# Fitting an antibody to the helices of an ANTAR domain protein

A single leucine stands out on our target, an ANTAR domain-containing protein from Nitrospirota: it sits on a helix with the antibody's heavy-chain loops gathered around it. The structures and outcomes here come from computation, so they are plausible but experimentally untested.

Target sequence: MSNRPKDGQAEQDRMAANLRRGIELTELALALRLAVLRQRKPECTMKDVMHEIRLAKEQAWRPSRS

Starting antibody Fv: VH: QVQLVQSGAEVKKPGSSVKVSCKASGGTFGTDAISWVRQAPGQGLEWMGWIIRLVRRKNYAQKFQGRVIITADESSNTAYMELNSLKSEDTAVYYCAKRSITVNLAEIDLEFDPFAIWGQGTMVTVSS VL: DIVLTQTPLSLPVSLGDQASISCRSSQSLLDSNGNNRLHWYLQKPGQSPKLLIYKASNRDSGVPDRFSGSGSGTDFTLKISRVEAEDLGVYFCSQSYQPLHSTFGAGTKLELK

Structure prediction before any mutation:
């Protein structure tokens, strides 16, 4: 029988669920991007996705003036 | 413009199964999620699940886990929802609806857009 | 799961009235990017739902100016400044904060007195 302190355990469970949700969304985002890349180049791997992410982070960091 | 066209109304007996189709015309599913939402007579909207064909990923509402099967056929641009072990309380209009998915590469994050495109609905009546 | 509570469930009006519909969420819908993941739909009799407002306050294409959305976090409001006959139907709120799991409010029926 599990009779844990309700406030402490409920908070830990909520935190764990939030983390799992974030991981699921991140994994799905990566899978979607890889699948899109593979439509053009079937040999693409997660390294190619990570390269794109690095470039996107670099572009987002730099101030842009159009 | 993409349109979602669903199969026709069905009358079913309790204990049987129904399979509703949802065909995209004027475009493809692409990276979109195709969701199924039902509405019992005089009631609100109840989400059942979704499928993203491109990555073969599905998610079902817990209430329907074990009874619903959502599939998609890329060659025909058609998604399907099969509901098993039908009961009278499954009498409803079943909608398919499409959500675009935006990937934010810099943040490695997803956004599901709202349900902008809905099928016309399929009435499923379950009566003894 | 996130529960959305709409009030009122029925809203009788005369044409030309202002109408106000509330949606309250059991959890904050404000994401880390500052977006409120709350959307409004109108379902006219015999029709599929149609998107009106996305991300709390943005009108979908073709939606008249008399519709406005407001609110943040857990409390959201849809207002119609001057109700017209074409506005009658059932209004639903929906959340995309949990994008893997959609939920809808129970609906608010806007109907003539």
């Amino acid at each position: 029988m599990s009779n844990r302190p309700k406030d402490g355990q409920a908070e830990q469970d909520r935190m764990a669920a939030n983390l799992r949700r974030g991981i699921e969304l991140t994994e799905l985002a990566l899978a979607l991007r890889l699948a899109v890349l593979r439509q053009r180049k079937p040999e693409c791997t997660m390294k190619d996705v990570m390269h794109e992410i690095r470039l996107a982070k670099e572009q987002a960091w730099r101030p842009s003036r159009s | 413009q993409v349109q979602l066209v669903q199969s026709g109304a069905e009358v079913k007996k309790p204990g049987s199964s129904v399979k509703v189709s949802c065909k995209a015309s004027g475009g493809t599913f692409g990276t979109d999620a195709i969701s199924w939402v039902r509405q019992a007579p005089g009631q609100g909207l109840e989400w059942m699940g979704w499928i993203i064909r491109l990555v073969r990923r599905k998610n079902y509402a817990q209430k329907f886990q074990g009874r619903v099967i959502i599939t998609a056929d890329e060659s025909s641009n058609t998604a399907y929802m099969e509901l098993n072990s039908l009961k009278s309380e499954d009498t409803a209009v079943y909608y398919c609806a499409k959500r675009s998915i935006t990937v934010n590469l810099a943040e490695i994050d997803l956004e599901f857009d709202p349900f902008a495109i809905w099928g016309q609905g399929t009435m499923v009546t379950v009566s003894s | 799961d996130i529960v959305l509570t709409q009030t009122p469930l029925s809203l009788p009006v005369s044409l030309g009235d202002q109408a106000s519909i509330s949606c309250r969420s059991s959890q904050s819908l404000l994401d880390s990017n500052g977006n409120n993941r709350l959307h409004w739909y109108l379902q006219k009799p015999g029709q599929s739902p149609k998107l009106l407002i996305y991300k709390a306050s943005n009108r979908d294409s073709g939606v008249p100016d008399r519709f406005s959305g407001s609110g943040s976090g857990t409390d959201f409001t849809l207002k119609i400044s001057r109700v017209e006959a074409e506005d009658l139907g059932v209004y639903f709120c929906s959340q995309s904060y949990q994008p893997l799991h959609s939920t809808f409010g129970a609906g608010t029926k806007l109907e003539l007195k």

Numbering runs sequentially along each chain. Antibody positions are marked heavy-chain or light-chain, and the residues they touch belong to the target. That leucine is Leu32, part of an oily stretch with Leu25, Leu28 and Ala29. Each trial alters the template, meaning the best design so far.

## Heavy-chain I101Y and D109V

In CDR-H3, heavy-chain Ile101 rests against Leu32, while Asp109 grazes Ala29. What happens with I101Y and D109V?

The modelled interface is about as good as before, and the template stays. Tyr101 still meets Leu32 and Val109 remains peripheral, so the ring seems to offer little that isoleucine lacks.

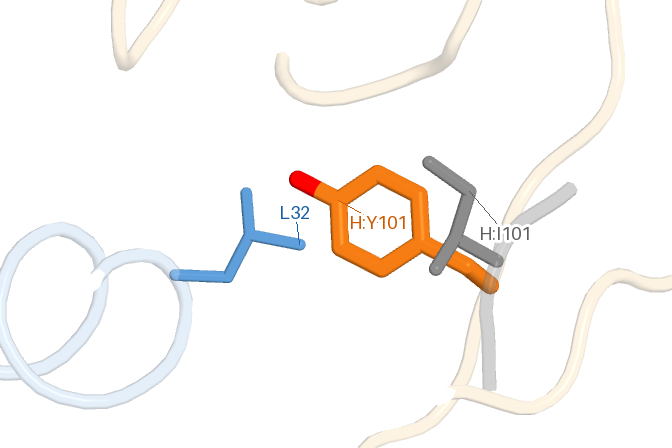
Heavy-chain I101Y beside Leu32, with the old side chain gray, the new one orange and target residues blue. In every panel, a dashed line is a polar contact in that particular model; the discussion ignores those that don't recur across predictions.

## Heavy-chain I101V and light-chain S102L

Does it matter if I101V shortens that same Leu32 partner, while S102L replaces a light-chain serine with no steady target contact?

Predicted binding hardly moves, and neither substitution is kept. Val101 only brushes Leu32 and Leu102 finds no lasting partner. Close packing from heavy-chain position 101 appears dispensable.

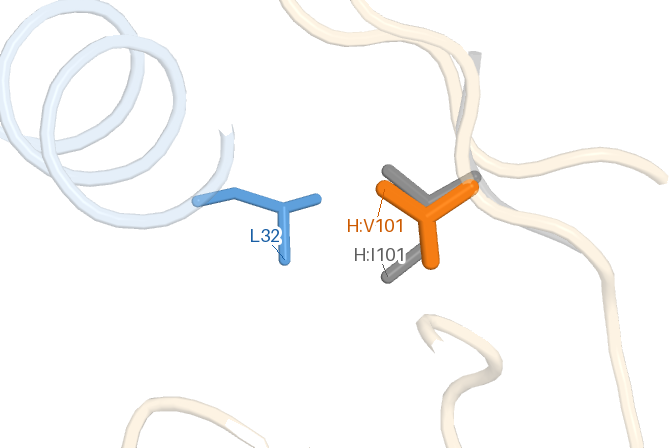
Heavy-chain I101V beside Leu32.

## Heavy-chain I108V and light-chain Q98D

Heavy-chain Ile108 lies against Thr26, Leu30 and Ile53, and light-chain Gln98 against Arg21. How do I108V and Q98D fare?

The modelled interface improves, making this the template. Val108 keeps those partners and adds a backbone hydrogen bond to Thr26, while Asp98 stays against Arg21. The smaller valine may let the loop settle closer, and a negative charge should suit arginine, but we cannot divide the credit.

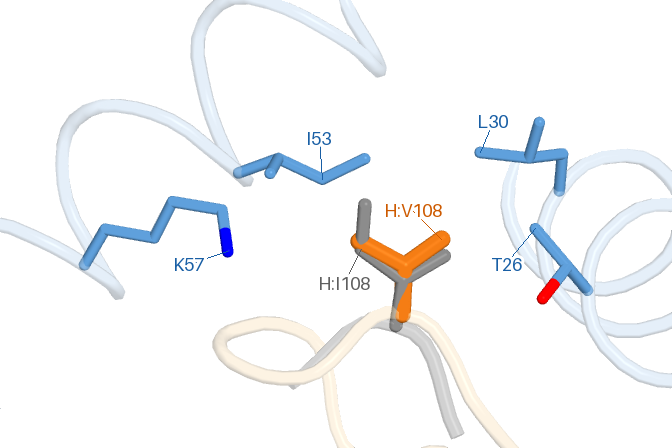
Heavy-chain I108V among Thr26, Leu30, Ile53 and Lys57.

## Heavy-chain L105V and D109S

Heavy-chain Leu105 now touches Arg33 and Glu52, and Asp109 still skims Ala29. What follows from the smaller side chains of L105V and D109S?

Predicted binding holds level, so the template stands. Val105 additionally reaches Ile53 and Ala56, and Ser109 stays marginal. Losses elsewhere may offset the gain, including the Thr26 hydrogen bond and the salt bridge from heavy-chain Arg57 to Glu27.

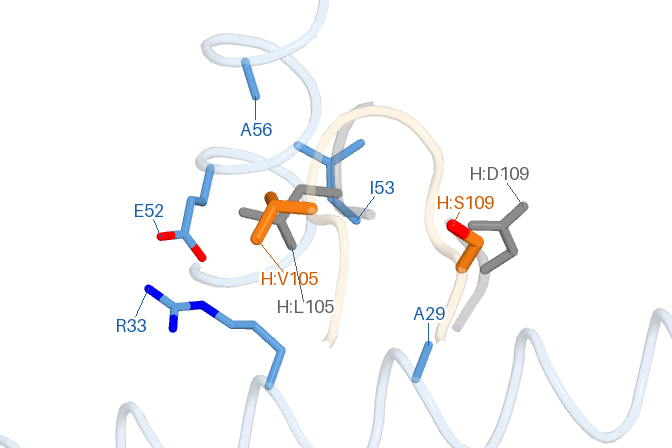
Heavy-chain L105V and D109S with Ala29, Arg33, Glu52, Ile53 and Ala56.

## Heavy-chain I52N and L54Q

In CDR-H2, heavy-chain Ile52 contacts Leu28, and Leu54 covers Ala35, Val36 and Gln39. What do the amides of I52N and L54Q do here?

The modelled interface deteriorates, and the pair is dropped. Asn52 merely skims Leu32, and Gln54 does the same at Ala35. Polar groups probably make poor replacements on this largely nonpolar surface, where they must give up water for little return.

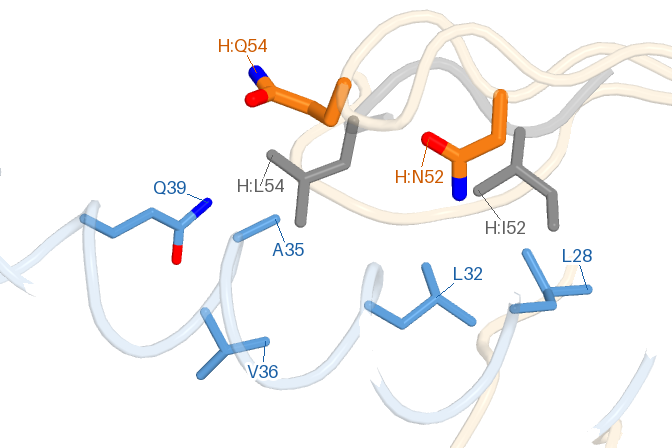
Heavy-chain I52N and L54Q facing Leu28, Leu32, Ala35, Val36 and Gln39.

## Heavy-chain V55I and V103I

Heavy-chain Val55 touches Leu32, and Val103 touches Ala29 and Leu32. What does one extra carbon apiece, from V55I and V103I, accomplish?

The pair is predicted to boost binding and enters the template. Ile55 spans Ala31 and Leu32, while Ile103 spans Leu32 and Arg33. Heavy-chain Leu54 also reaches Leu32, and Trp50 replaces Ile52 against Leu28. Fuller burial of Leu32 is a likely explanation, even though the Glu27 salt bridge is lost.

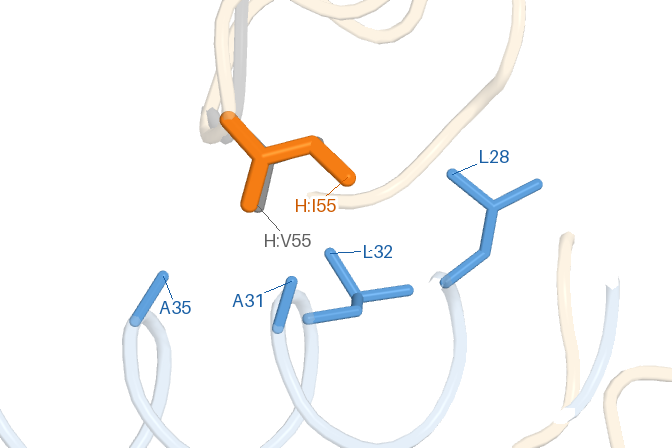
Heavy-chain V55I near Leu28, Ala31, Leu32 and Ala35.

## Heavy-chain I103E and light-chain Q27Y

Suppose I103E puts a charge where heavy-chain Ile103 meets Leu32 and Arg33, and Q27Y replaces the light-chain glutamine touching Arg14. Which way does the prediction go?

It stays roughly even, and we retain the template. Glu103 keeps Leu32 and forms a salt bridge with Arg33, while Tyr27 keeps Arg14 and hydrogen-bonds to Asn18. These polar bonds may only repay the cost of shedding water.

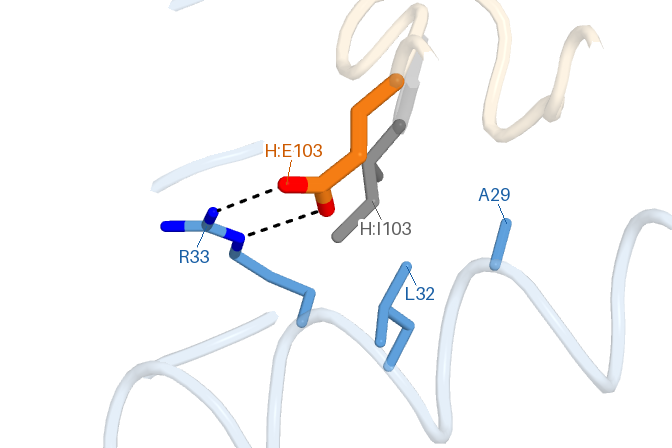
Heavy-chain I103E with Ala29, Leu32 and Arg33.

## Heavy-chain I55F and L110W

Heavy-chain Ile55 sits on Ala31 and Leu32, and Leu110 on Leu28 and Ala29. How does the helix respond to the rings of I55F and L110W?

The modelled interface deteriorates sharply, and both are discarded. The antibody can no longer be placed reliably, so there are no trustworthy contacts to read. Crowding is a reasonable guess, although either ring could be responsible.

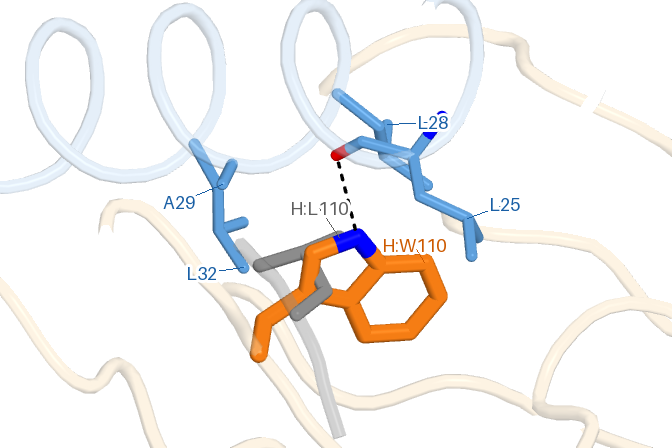
Heavy-chain L110W with Leu25, Leu28, Ala29 and Leu32.

## Heavy-chain L110R and light-chain Y97F

What if L110R brings a charge to the heavy-chain position facing Leu28 and Ala29, while Y97F removes the hydroxyl from a light-chain tyrosine touching Arg21?

This is predicted to diminish binding greatly, so the template remains. Arg110 meets Leu25 and Ala29 but misses Leu28, and Phe97 only grazes its neighbours. The backbone hydrogen bonds to Thr26 and Lys57 both disappear. A charge on this oily patch may unseat CDR-H3, though Y97F could contribute.

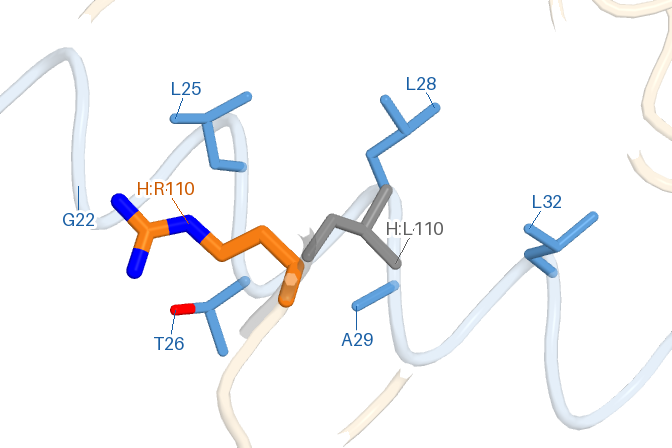
Heavy-chain L110R near Leu25, Thr26, Leu28, Ala29 and Leu32.

## Light-chain D98W and L100Y

In CDR-L3, light-chain Asp98 touches Arg21, and Leu100 touches Glu24 and Leu25. What comes of enlarging both through D98W and L100Y?

The modelled interface deteriorates, and neither is adopted. Trp98 spreads over Ala17, Arg20 and Arg21, but Tyr100 holds only Glu24. The wider reach may not compensate for giving up both the negative charge and the contact with Leu25.

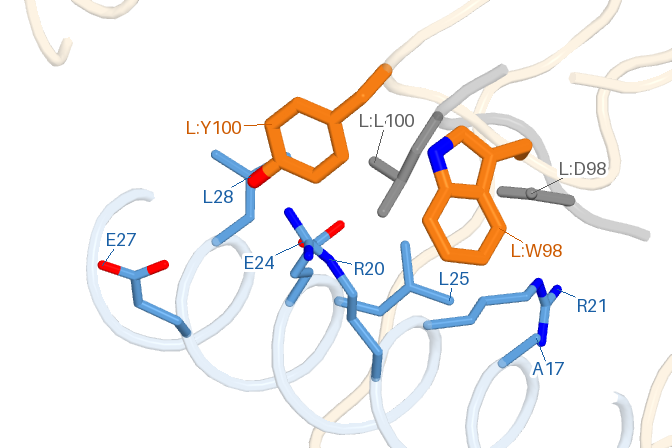
Light-chain D98W and L100Y along the stretch from Ala17 to Leu28, including Arg21, Glu24 and Leu25.

## Heavy-chain I103V and light-chain D98R

Heavy-chain Ile103 lies on Leu32 and Arg33, and light-chain Asp98 on Arg21. What if I103V restores valine while D98R reverses the charge?

The combination is predicted to diminish binding and is set aside. Val103 keeps only Leu32, and Arg98 places its positive charge close to that of Arg21. Repulsion and thinner packing could each play a part.

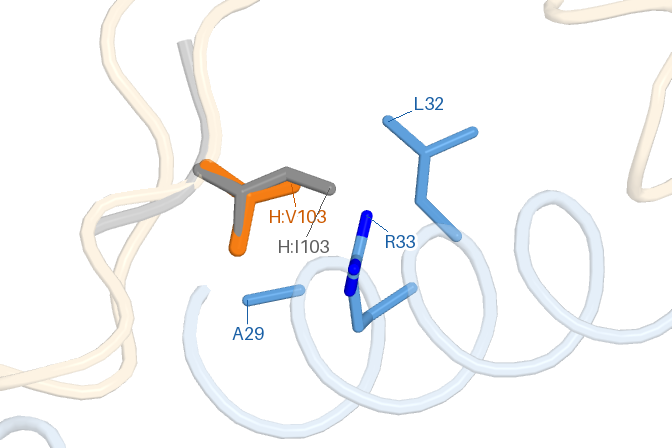
Heavy-chain I103V with Ala29, Leu32 and Arg33.

## Heavy-chain T31W and I101Y

Heavy-chain Thr31, in CDR-H1, and Ile101 both border Leu32. What is the effect of T31W with I101Y?

Here the modelled interface deteriorates, leaving the template in place. Tyr101 stays on Leu32, but Trp31 shifts to Val36, and heavy-chain Leu54 loses Leu32. Since I101Y was tolerated earlier, suspicion falls on the bulky tryptophan, although the background has changed.

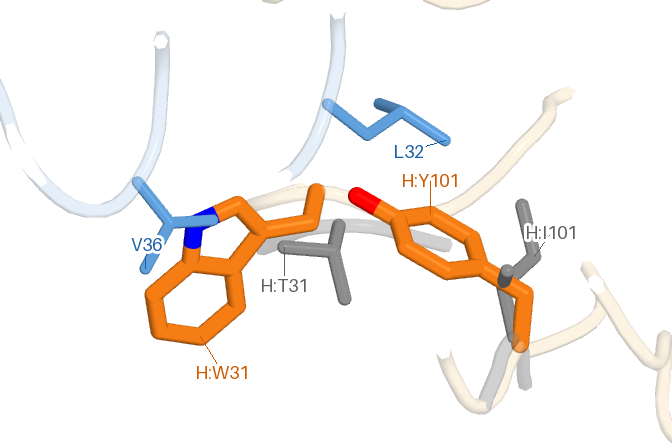
Heavy-chain T31W and I101Y beside Leu32 and Val36.

## Heavy-chain L54A and light-chain L100F

Heavy-chain Leu54 covers Leu32, Ala35 and Gln39, while light-chain Leu100 meets Glu24 and Leu25. How does shrinking one with L54A and enlarging the other with L100F work out?

The exchange is predicted to diminish binding, so it goes no further. Ala54 scarcely reaches Ala35. Phe100 keeps its partners and adds Arg21, which light-chain Asp98 loses. Lost hydrophobic cover and an intruding ring are both plausible causes.

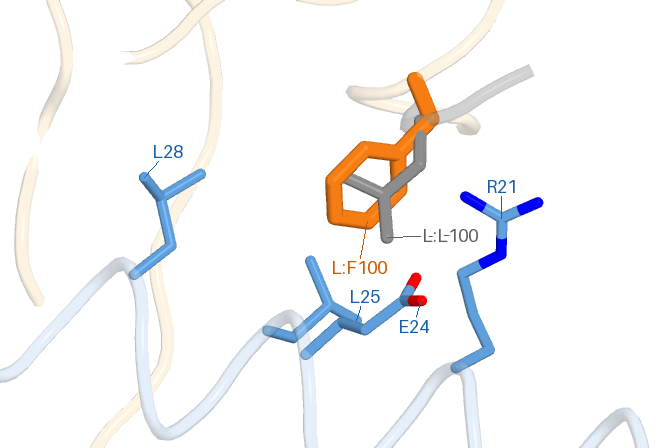
Light-chain L100F with Arg21, Glu24, Leu25 and Leu28.

## Heavy-chain A106Y and D109T

Heavy-chain Ala106 touches Ala56 and hydrogen-bonds through its backbone to Lys57, while Asp109 brushes Leu25 and Ala29. What do A106Y and D109T bring?

The modelled interface improves, and both join the template. Tyr106 preserves the hydrogen bond and lies against Lys57 and Ala60. Thr109 remains peripheral, but its neighbour Leu110 gains Leu32. The longer side chain's reach or subtler loop positioning may be responsible.

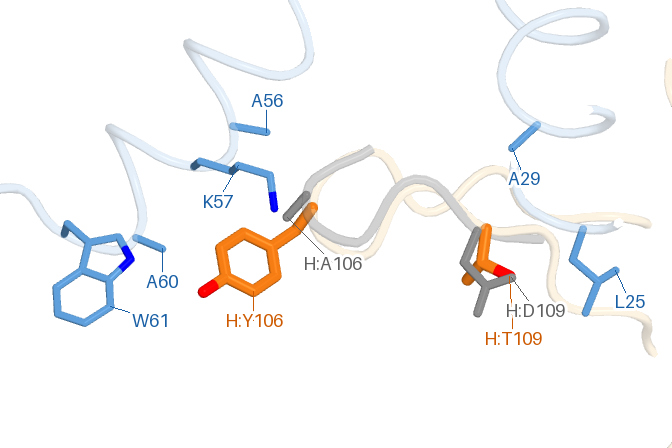
Heavy-chain A106Y and D109T with Leu25, Ala29, Ala56, Lys57, Ala60 and Trp61.

## Heavy-chain Y106Q and light-chain L100I

What happens when Y106Q replaces the heavy-chain ring on Lys57 and Ala60, and L100I reshapes the light-chain leucine on Glu24 and Leu25?

Predicted binding is essentially unchanged, and the template is kept. Gln106 retains Ala60 and the backbone bond to Lys57, while Ile100 keeps both partners. Heavy-chain position 106 therefore seems not to require a ring.

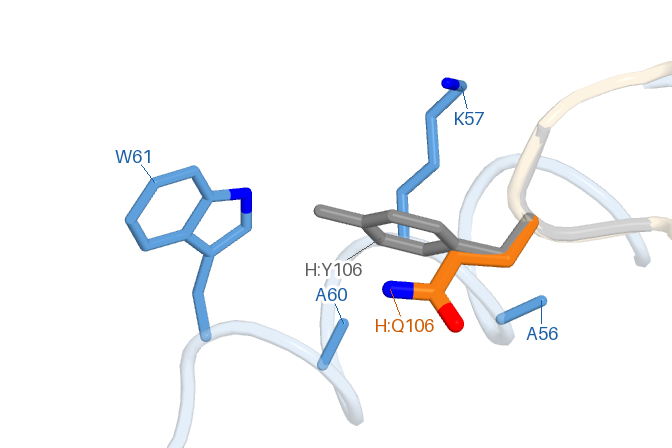
Heavy-chain Y106Q near Ala56, Lys57, Ala60 and Trp61.

## What this target wants from a binder

The best design carries heavy-chain V55I, V103I, A106Y, I108V and D109T with light-chain Q98D. Its modelled interface is confidently placed and far better than the starting one.

Final sequence: VH: QVQLVQSGAEVKKPGSSVKVSCKASGGTFGTDAISWVRQAPGQGLEWMGWIIRLIRRKNYAQKFQGRVIITADESSNTAYMELNSLKSEDTAVYYCAKRSITINLYEVTLEFDPFAIWGQGTMVTVSS VL: DIVLTQTPLSLPVSLGDQASISCRSSQSLLDSNGNNRLHWYLQKPGQSPKLLIYKASNRDSGVPDRFSGSGSGTDFTLKISRVEAEDLGVYFCSQSYDPLHSTFGAGTKLELK

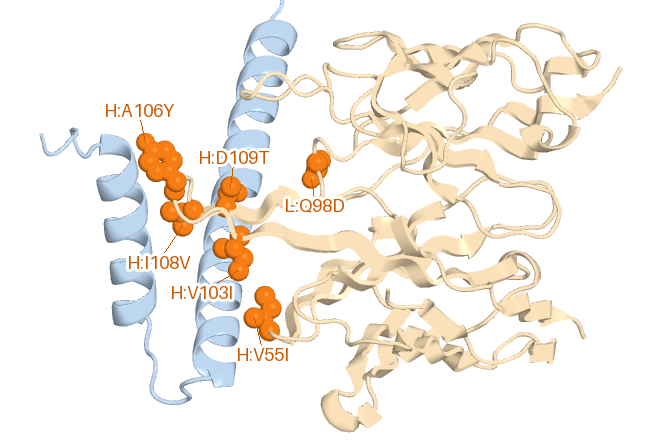
The final complex, with the target pale blue, the antibody pale orange and side chains that differ from the start as orange spheres.

The predictions favor medium-sized aliphatic side chains over the target's Leu28, Ala29 and Leu32: leucine at heavy-chain 54 and 110, and isoleucine at 55 and 103. Glutamate also appears tolerable at 103, where it can pair with Arg33. Heavy-chain Trp50 and Arg57 add cover on Leu28, and Arg57 pairs with Glu27 in the final model.

Along CDR-H3, they favor a compact valine at 108 and a longer residue, tyrosine or glutamine, at 106, with backbone hydrogen bonds to Thr26 and Lys57 respectively. In the light chain, they favor aspartate at 98 beside Arg21 and leucine or isoleucine at 100 against Leu25.

Because substitutions came in pairs, the warnings are inferences. The predictions disfavor amides at heavy-chain 52 and 54, alanine at 54, large rings at heavy-chain 31, 55 and 110 or light-chain 98 and 100, and positive charge at heavy-chain 110 or light-chain 98.